# Variants of an antibody Fv against an archaeal acylphosphatase

The target is acylphosphatase from a Euryarchaeota archaeon.

Target sequence: MAKKGVRVIFFGRVQGVWFRANTQRKASGAGLCGYVRNREDGSVEALFEGEEAAVRRVLDEISSGAGMGAALVERRQVEWVEPAGEHEGFVIARED

Starting Fv, numbered sequentially along each chain: VH: QVQLQESGPGLVKPSQTLSLTCTVSAYSITSGYGINWIRQHPGKGLEWIGYIFPDGATEYNPSLKSRVTISRDTSKNQFSLKLSSVTAADTAVYYCARSDGNGDIYSWGQGTTLTVSS VL: DIQMTQSPSSLSASVGDRVTITCRASQNVDYDVAWYQQKPGKVPKPLIYSADKLKSGVPSRFSGSGSGTDFTLTISSLQPEDVATYFCHQTLFPPSTFGAGTKLELK

Predicted structure:
Amino acid sequence: MAKKGVRVIFFGRVQGVWFRANTQRKASGAGLCGYVRNREDGSVEALFEGEEAAVRRVLDEISSGAGMGAALVERRQVEWVEPAGEHEGFVIARED
Amino acid sequence: QVQLQESGPGLVKPSQTLSLTCTVSAYSITSGYGINWIRQHPGKGLEWIGYIFPDGATEYNPSLKSRVTISRDTSKNQFSLKLSSVTAADTAVYYCARSDGNGDIYSWGQGTTLTVSS
Amino acid sequence: DIQMTQSPSSLSASVGDRVTITCRASQNVDYDVAWYQQKPGKVPKPLIYSADKLKSGVPSRFSGSGSGTDFTLTISSLQPEDVATYFCHQTLFPPSTFGAGTKLELK
């Protein structure tokens, strides 16, 4: 099975609602690597790397709000990328 | 400078519903990030009660969720906290507080003391 | 819920002393720890955010450090106006939780 990567920018009610913690939980539970971080413009950036089916499922769940509490994704920008394999597990990164 | 001013009854009896308001000045409550309610028990640490977003979405501490309602009145630029079925354990100073996108509190209200006593 | 264990619960120090206060999270909270100062009879005031970033207007003698589970607030040279209770706060996981506080007094 092919490993895939996706970089996503999530827009909406995605900061101040534990979006990063919930994203980490979902991605880790699906065996994905990568990161999530807050951006200065109020959006959230994430990188998901792993099995394509798992990547797509987690992205869809987060976008639909399943298991995301008060978070609401209104729009996303998705860029499929070659996996770099530079992350051990799924981490929360600093917003710098 | 943005100011947060809590107000409430000061004293309530057990089993009553506490009702507090947080009046916000110099800033519209419909913009930015949300408002937290936080309480400080006598001689104890701080406890997060819940959070309300500018659009009215709420999230509550699971320990209080069955008894708490946070709401807003945009025409008065106010937030409100209702806590039902109070006991002596609810005696505390109650704050409203603004947080940023990471949840860090950058502005605390002046606090209002609630005493639950028969 | 994430437990934030502060130590010591109180301390006394002299003007000019280096003061350290620690906070340990019961699980990894990355850098999402803030520190607040509460002077006697006053409301809490933000000092440090994101573990090590100083809030604007806070004197440079204050600093924060740590990541993951272990965090430290340092006052490099204690001043009389630093008499206060200090609280750490994790904001990564709901419910957000605070340490029990460290009461700092002058000798």
């Amino acid at each position: 099975m092919a490993k895939k990567g996706v970089r996503v920018i999530f827009f909406g009610r995605v900061q101040g609602v534990w979006f990063r913690a919930n994203t980490q939980r979902k991605a880790s539970g699906a065996g994905l690597c990568g990161y999530v971080r807050n951006r200065e413009d109020g959006s959230v950036e994430a990188l998901f790397e792993g099995e394509e089916a798992a990547v797509r499922r987690v992205l869809d769940e987060i976008s639909s709000g399943a298991g995301m509490g008060a978070a609401l994704v209104e729009r996303r920008q998705v860029e499929w990328v070659e996996p770099a394999g530079e992350h051990e597990g799924f981490v929360i990164a600093r917003e710098d | 400078q943005v100011q947060l001013q809590e107000s409430g009854p000061g004293l309530v009896k057990p089993s009553q519903t506490l009702s507090l308001t947080c009046t916000v000045s110099a800033y519209s409550i419909t913009s930015g990030y949300g408002i937290n309610w936080i309480r400080q028990h006598p001689g104890k640490g701080l406890e997060w009660i819940g959070y309300i977003f500018p659009d009215g979405a709420t999230e509550y501490n699971p320990s209080l969720k069955s008894r708490v309602t946070i709401s807003r009145d945009t025409s008065k630029n106010q937030f409100s906290l209702k806590l039902s079925s109070v006991t002596a354990a609810d005696t505390a100073v109650y704050y409203c507080a603004r947080s940023d996108g990471n949840g860090d509190i950058y502005s605390w209200g002046q606090g209002t003391t609630l005493t639950v006593s028969s | 819920d994430i437990q934030m264990t502060q130590s010591p619960s109180s301390l006394s120090a002299s003007v000019g002393d280096r003061v350290t206060i620690t906070c340990r999270a019961s699980q990894n909270v990355d850098y999402d720890v803030a520190w607040y100062q509460q002077k006697p009879g006053k409301v809490p005031k933000p000092l440090i955010y994101s573990a090590d970033k100083l809030k604007s207007g806070v004197p440079s003698r204050f600093s924060g450090s740590g990541s993951g589970t272990d965090f430290t607030l340092t006052i490099s040279s204690l001043q009389p106006e630093d008499v206060a209770t200090y609280f750490c706060h994790q904001t990564l996981f709901p419910p957000s939780t605070f340490g029990a506080g460290t009461k700092l007094e002058l000798k």

All structures and binding outcomes here are computed predictions, and none has been measured in the laboratory.

1. Heavy-chain N102→F, in CDR-H3, gives a poorer predicted binder than the starting design. The asparagine forms hydrogen bonds with target N38 and E95, whereas the phenylalanine variant cannot be placed on the target with confidence. A large aromatic ring may be hard to accommodate among these polar side chains. The starting design remains the incumbent, the best design so far.

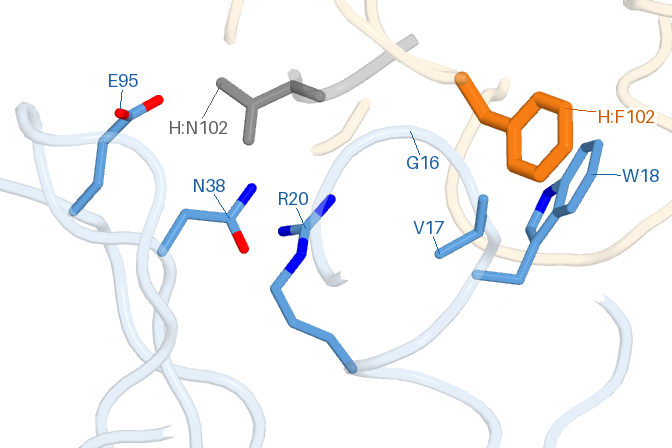
Heavy-chain N102→F is laid onto the earlier design's pose, with the old side chain in gray, the new one in orange and target residues, including R20, N38 and E95, in blue. Throughout, dashed lines are the polar contacts of just the one model drawn; the text goes by what most predictions agree on, which may be fewer bonds.

2. Light-chain D32→N + K53→F is predicted to impair binding severely. In the incumbent, D32 of CDR-L1 forms a salt bridge with target R20, while K53 of CDR-L2 lies near the like charge of target R94. The variant removes both charges and yields no reliable model of the complex. Loss of the salt bridge is a plausible cause, but its effect cannot be separated from that of the new phenylalanine. Neither mutation is kept.

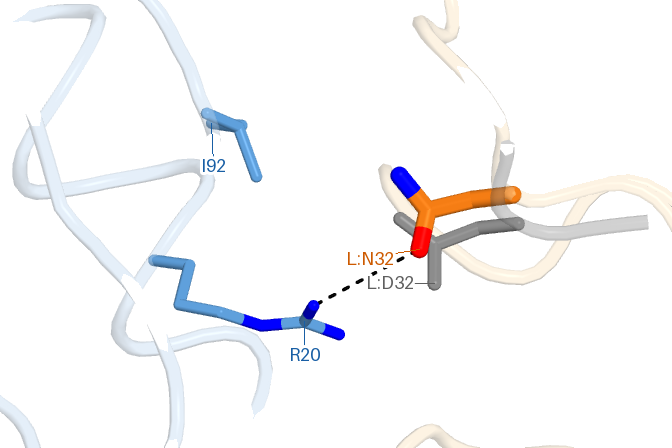
Light-chain D32→N is shown with target R20 and I92.

3. With light-chain L92→I, in CDR-L3, the modelled interface deteriorates. Leucine rests against target A21 and I92, and with isoleucine the bound arrangement becomes uncertain. The two side chains are equal in size and similarly hydrophobic, but isoleucine branches closer to the backbone, which suggests that this patch is sensitive to shape. Leucine stays.

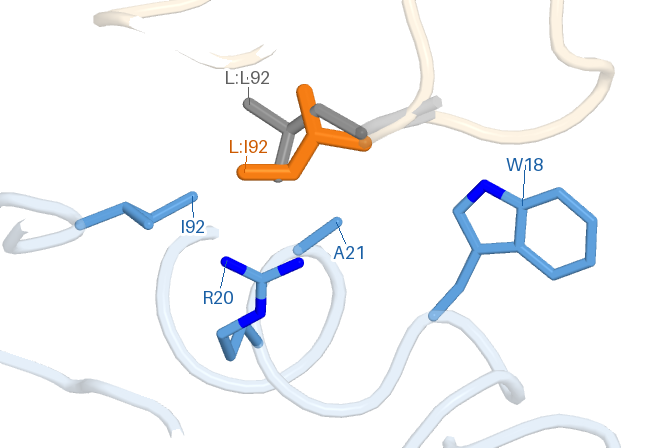
Light-chain L92→I appears beside target W18, R20, A21 and I92.

4. Heavy-chain N102→D leaves predicted binding about the same. Aspartate keeps the hydrogen bond to target N38 but loses the one to target E95, as expected when an amide donor gives way to a carboxylate. Elsewhere, heavy-chain Y33 loses its hydrogen bond to target Q15. These bonds appear to contribute little on balance, and the incumbent stands.

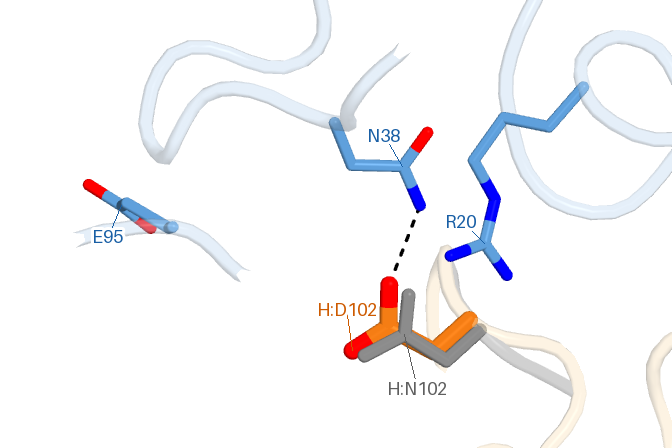
Heavy-chain N102→D is drawn with target R20, N38 and E95.

5. For heavy-chain G101→Q, in CDR-H3, the predicted effect is neutral. Glycine uses its backbone to form hydrogen bonds with the backbone of target G16 and with target N38. Glutamine preserves the G16 bond and exchanges the N38 bond for one to target E95. The position evidently has room for a side chain, and the exchange may simply be an even one. Glycine is retained.

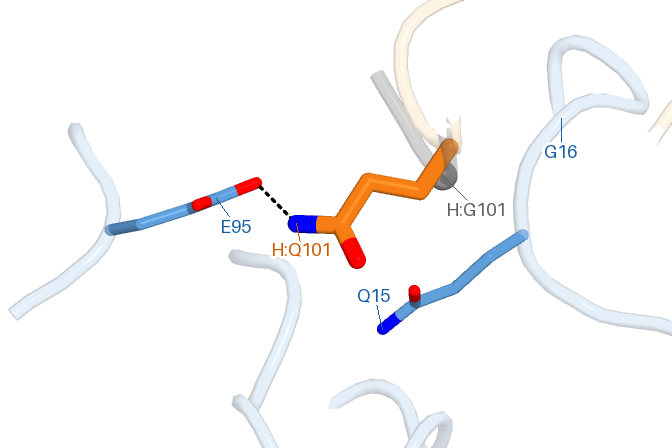
Heavy-chain G101→Q is shown near target Q15, G16 and E95.

6. The light-chain P94→V variant is expected to be a weaker binder. This CDR-L3 proline lies against target W18, and with valine the prediction no longer settles on a dependable complex. Proline rings often sit well on aromatic faces, and a short, branched side chain may offer the tryptophan a less suitable surface. The mutation is dropped.

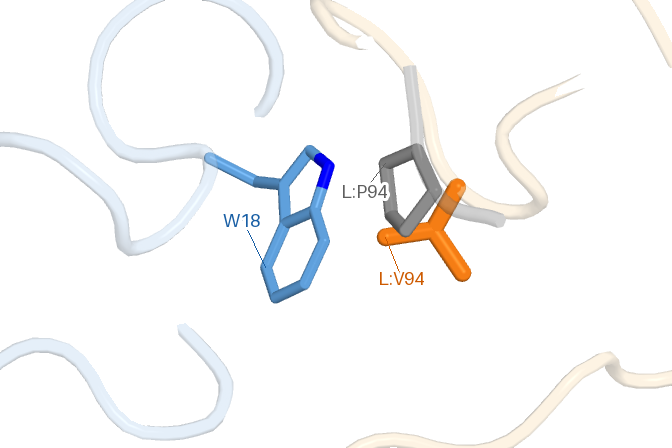
Light-chain P94→V appears with target W18.

7. Light-chain K53→R, in CDR-L2, is predicted to improve binding. Arginine, like the lysine before it, sits close to the positive charge of target R94, so the contacts do not explain the gain. Its longer reach and more widely spread charge might suit a stretch of the target that also includes the acidic E95 and D96. This variant becomes the incumbent.

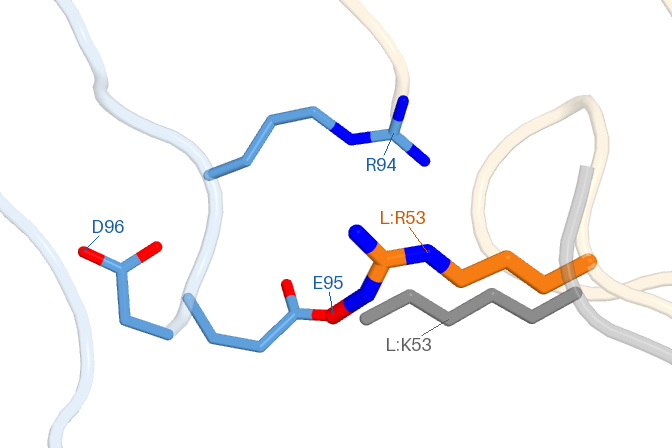
Light-chain K53→R is drawn with target R94, E95 and D96.

8. Light-chain P94→Y makes a better predicted binder. Both the old and the new residue lie against target W18, so the partner is unchanged. Tyrosine probably offers the indole a broader, flatter surface than proline does. Taken with the valine variant, this suggests that a ring suits the position and that hydrophobicity alone is insufficient. Y94 is carried forward with light-chain R53.

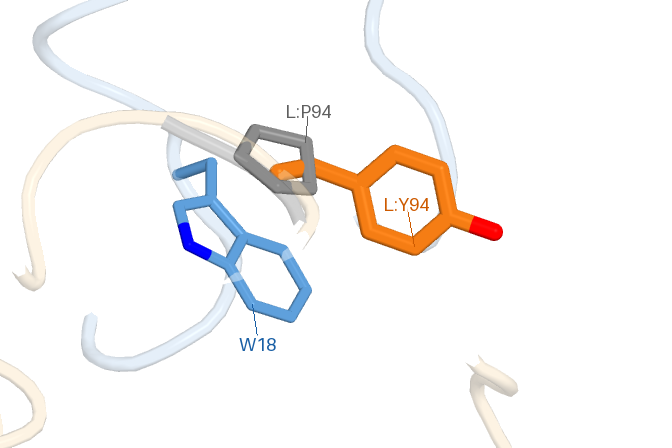
Light-chain P94→Y is shown beside target W18.

9. The predicted effect of heavy-chain D100→G + light-chain D30→S is positive. In CDR-H3, D100 has no steady contact with the target, and the glycine only grazes target G16. In CDR-L1, serine keeps the aspartate's packing against target I92 and adds a hydrogen bond to that residue's backbone. The new bond may help, as may a more flexible CDR-H3 or the removal of negative charge, but neither mutation is tested alone. Both enter the incumbent.

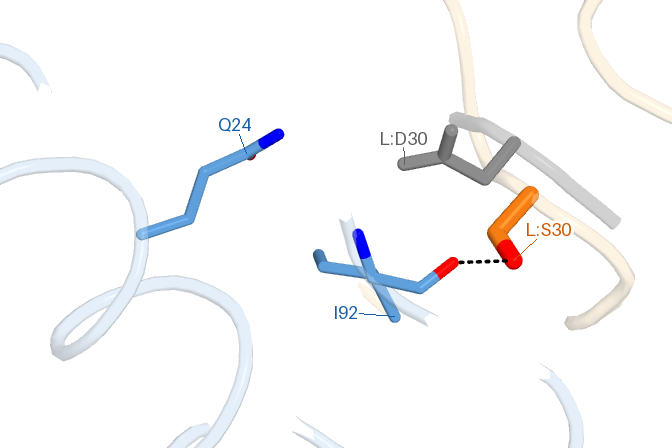
Light-chain D30→S appears with target Q24 and I92.

10. Heavy-chain F53→D, in CDR-H2, is predicted to impair binding. Phenylalanine lies across target R13 and V17. Aspartate still touches R13 and forms a salt bridge with it, but the V17 contact disappears, and light-chain S50 loses a hydrogen bond to target R94. The added ion pair apparently fails to repay the loss of aromatic packing, perhaps because heavy-chain D55 already pairs with the same arginine. The incumbent keeps phenylalanine.

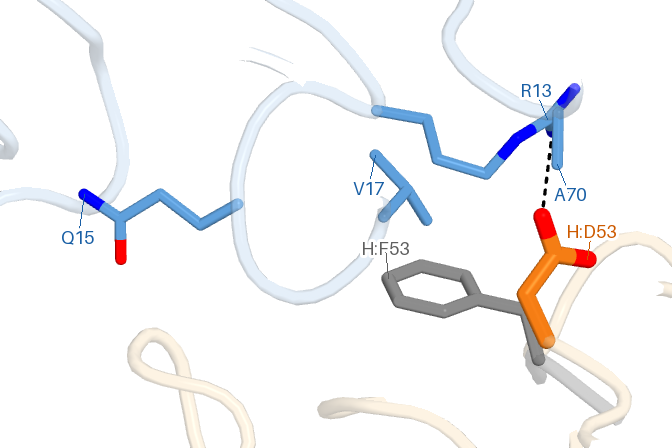
Heavy-chain F53→D is drawn with target R13, Q15, V17 and A70.

11. With heavy-chain I35→W, in CDR-H1, the modelled interface improves. Neither residue makes a steady contact with the target. The differences lie elsewhere: heavy-chain Y33 gains packing against target Q15, while heavy-chain Y51 loses its packing against target V17. The larger side chain may act indirectly by repositioning neighbouring loops, although the contacts leave the cause open. Tryptophan joins the incumbent.

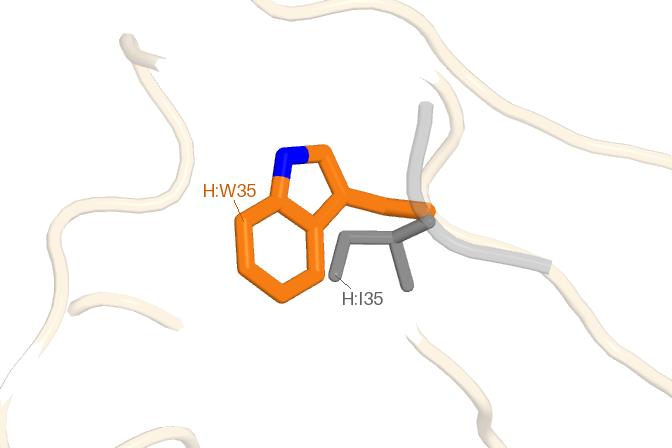
Heavy-chain I35→W is shown with no target residue near enough to be drawn.

12. Heavy-chain F53→Y is expected to bind about as well as the incumbent. At this stage phenylalanine contacts target R13, G16 and V17. Tyrosine retains the packing with R13 and V17, gives up that with G16, and forms a hydrogen bond to the backbone of target Q15. Set beside the aspartate variant, this points to the aromatic ring as the useful feature, with no net benefit from the hydroxyl. The mutation is not adopted.

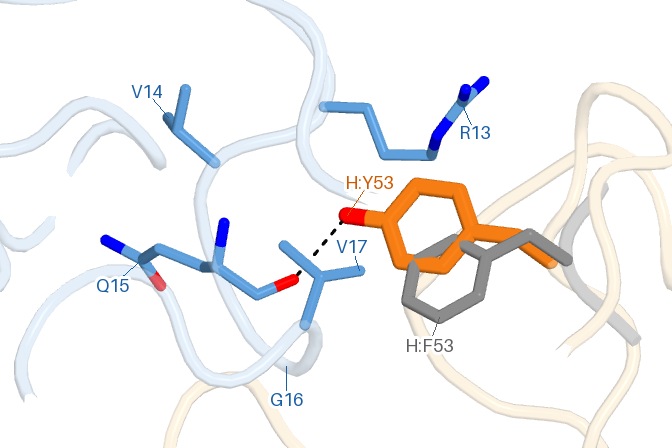
Heavy-chain F53→Y appears alongside target R13, V14, Q15, G16 and V17.

13. Heavy-chain D55→Y, in CDR-H2, produces a far poorer predicted binder. Aspartate both lies against target R13 and forms a salt bridge with it, whereas tyrosine supplies only the packing. Heavy-chain A57 also loses contact with R13, and light-chain S50 loses a hydrogen bond to target R94. The charge pair probably anchors this loop in a way that an aromatic contact cannot replace. Aspartate stays.

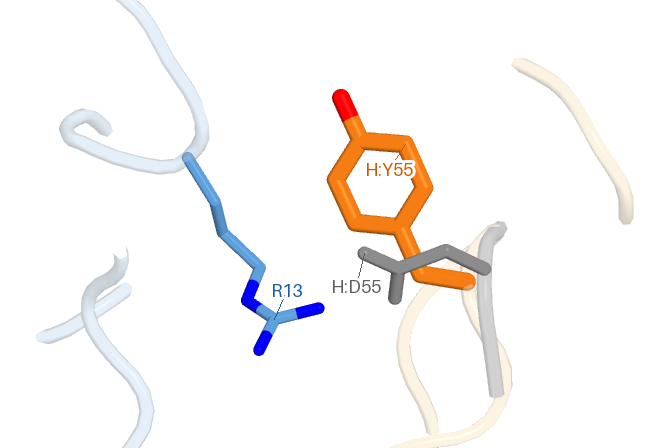
Heavy-chain D55→Y is shown with target R13.

14. Heavy-chain T58→M, also in CDR-H2, has no appreciable predicted effect. Threonine and methionine alike make only glancing contact with target A70. The position seems to lie at the rim of the interface, where a longer, more hydrophobic side chain finds little more to touch. The incumbent is unchanged.

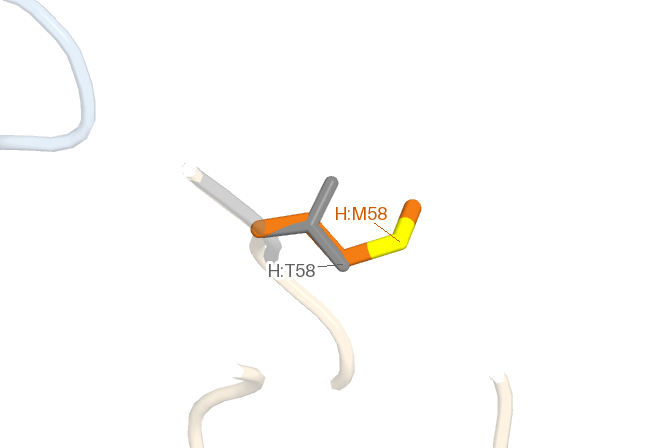
Heavy-chain T58→M appears without target residues, none being close enough to draw.

15. With heavy-chain N102→T, predicted binding holds roughly level. The asparagine's hydrogen bonds to target N38 and E95 give way to marginal contacts with those residues and with target R20. Light-chain S50 also loses a hydrogen bond to target R94. Because that loss is tolerated here, it is unlikely by itself to explain the outcomes of variants 10 and 13. Asparagine is retained.

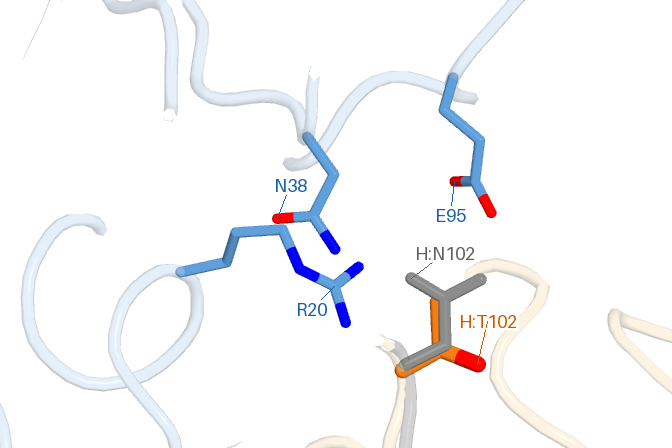
Heavy-chain N102→T is drawn beside target R20, N38 and E95.

16. The light-chain L92→R variant is expected to be a much weaker binder. In the incumbent, leucine nestles against target R20, A21 and I92, and with arginine no trustworthy bound structure emerges. A long, positively charged side chain probably fits this compact, largely nonpolar contact badly, and it may also be repelled by R20. As with isoleucine, the result suggests a close fit to leucine, which is kept.

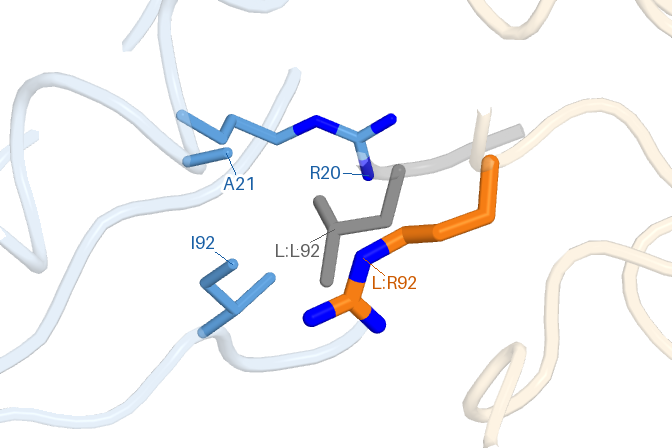
Light-chain L92→R is shown with target R20, A21 and I92.

17. Heavy-chain N102→G is neither a better nor a poorer predicted binder. Glycine gives up the hydrogen bonds to target N38 and E95 and merely brushes target R20 and N38. Since aspartate, threonine and glycine are all tolerated while phenylalanine is not, the position appears to limit bulk without requiring a particular side-chain bond. The incumbent stands.

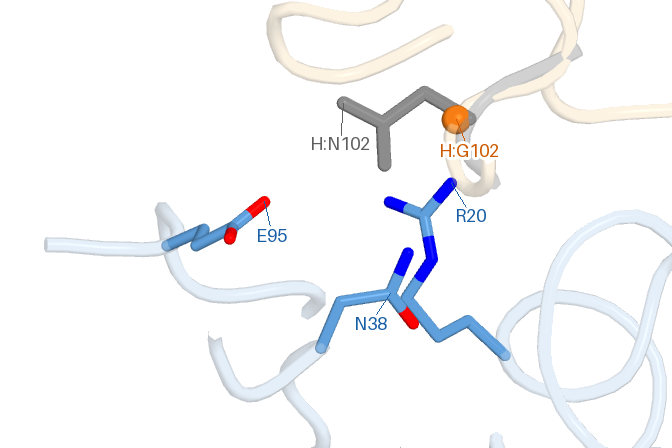
Heavy-chain N102→G appears with target R20, N38 and E95.

The best design of the series is variant 11, a far better predicted binder than the start. It carries heavy-chain I35→W + D100→G and light-chain D30→S + K53→R + P94→Y.

Final sequence: VH: QVQLQESGPGLVKPSQTLSLTCTVSAYSITSGYGWNWIRQHPGKGLEWIGYIFPDGATEYNPSLKSRVTISRDTSKNQFSLKLSSVTAADTAVYYCARSGGNGDIYSWGQGTTLTVSS VL: DIQMTQSPSSLSASVGDRVTITCRASQNVSYDVAWYQQKPGKVPKPLIYSADRLKSGVPSRFSGSGSGTDFTLTISSLQPEDVATYFCHQTLFYPSTFGAGTKLELK

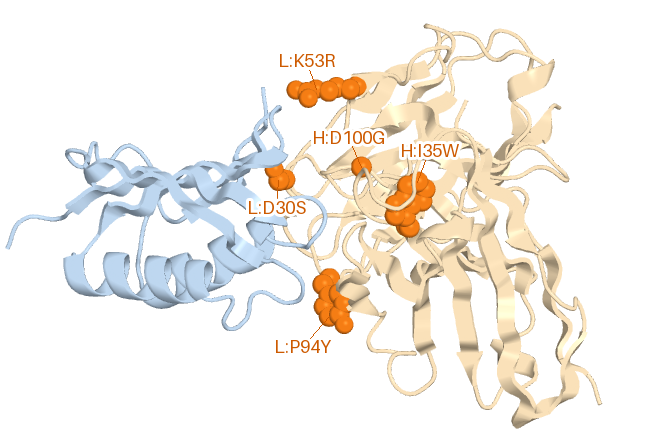
The whole final complex is shown with the target in pale blue, the binder in pale orange and the side chains that differ from the start as orange spheres.

Against this target, the predictions favor acidic side chains facing the arginines. Heavy-chain D55 pairs with target R13, light-chain D32 with target R20, and light-chain D52 with target R94. The evidence is clearest for D55, since D32 is changed only in a double mutation and D52 is never varied. At light-chain position 53 arginine is preferred to lysine, and in the final model it forms a salt bridge with target E95 despite the nearby R94.

The predictions also favor well-matched packing. Heavy-chain position 53 calls for an aromatic ring, phenylalanine or tyrosine, over target R13 and V17. Light-chain position 92 is best served by leucine against target R20, A21 and I92. Light-chain position 94 does best with tyrosine against target W18, which heavy-chain W48, Y51 and E59 and light-chain S96 also contact. Tryptophan at heavy-chain position 35 is favored without steadily touching the target, and heavy-chain G100 and light-chain S30 are favored as a pair.

Side-chain hydrogen bonds from CDR-H3 seem to matter less. Heavy-chain position 101 keeps its backbone bond to target G16 as either glycine or glutamine, and heavy-chain position 102 accepts several small residues. The changes the predictions advise against are a bulky ring at heavy-chain position 102, isoleucine or arginine at light-chain position 92, valine at light-chain position 94, and, around target R13, replacing either the ring with an acid or the acid with a ring.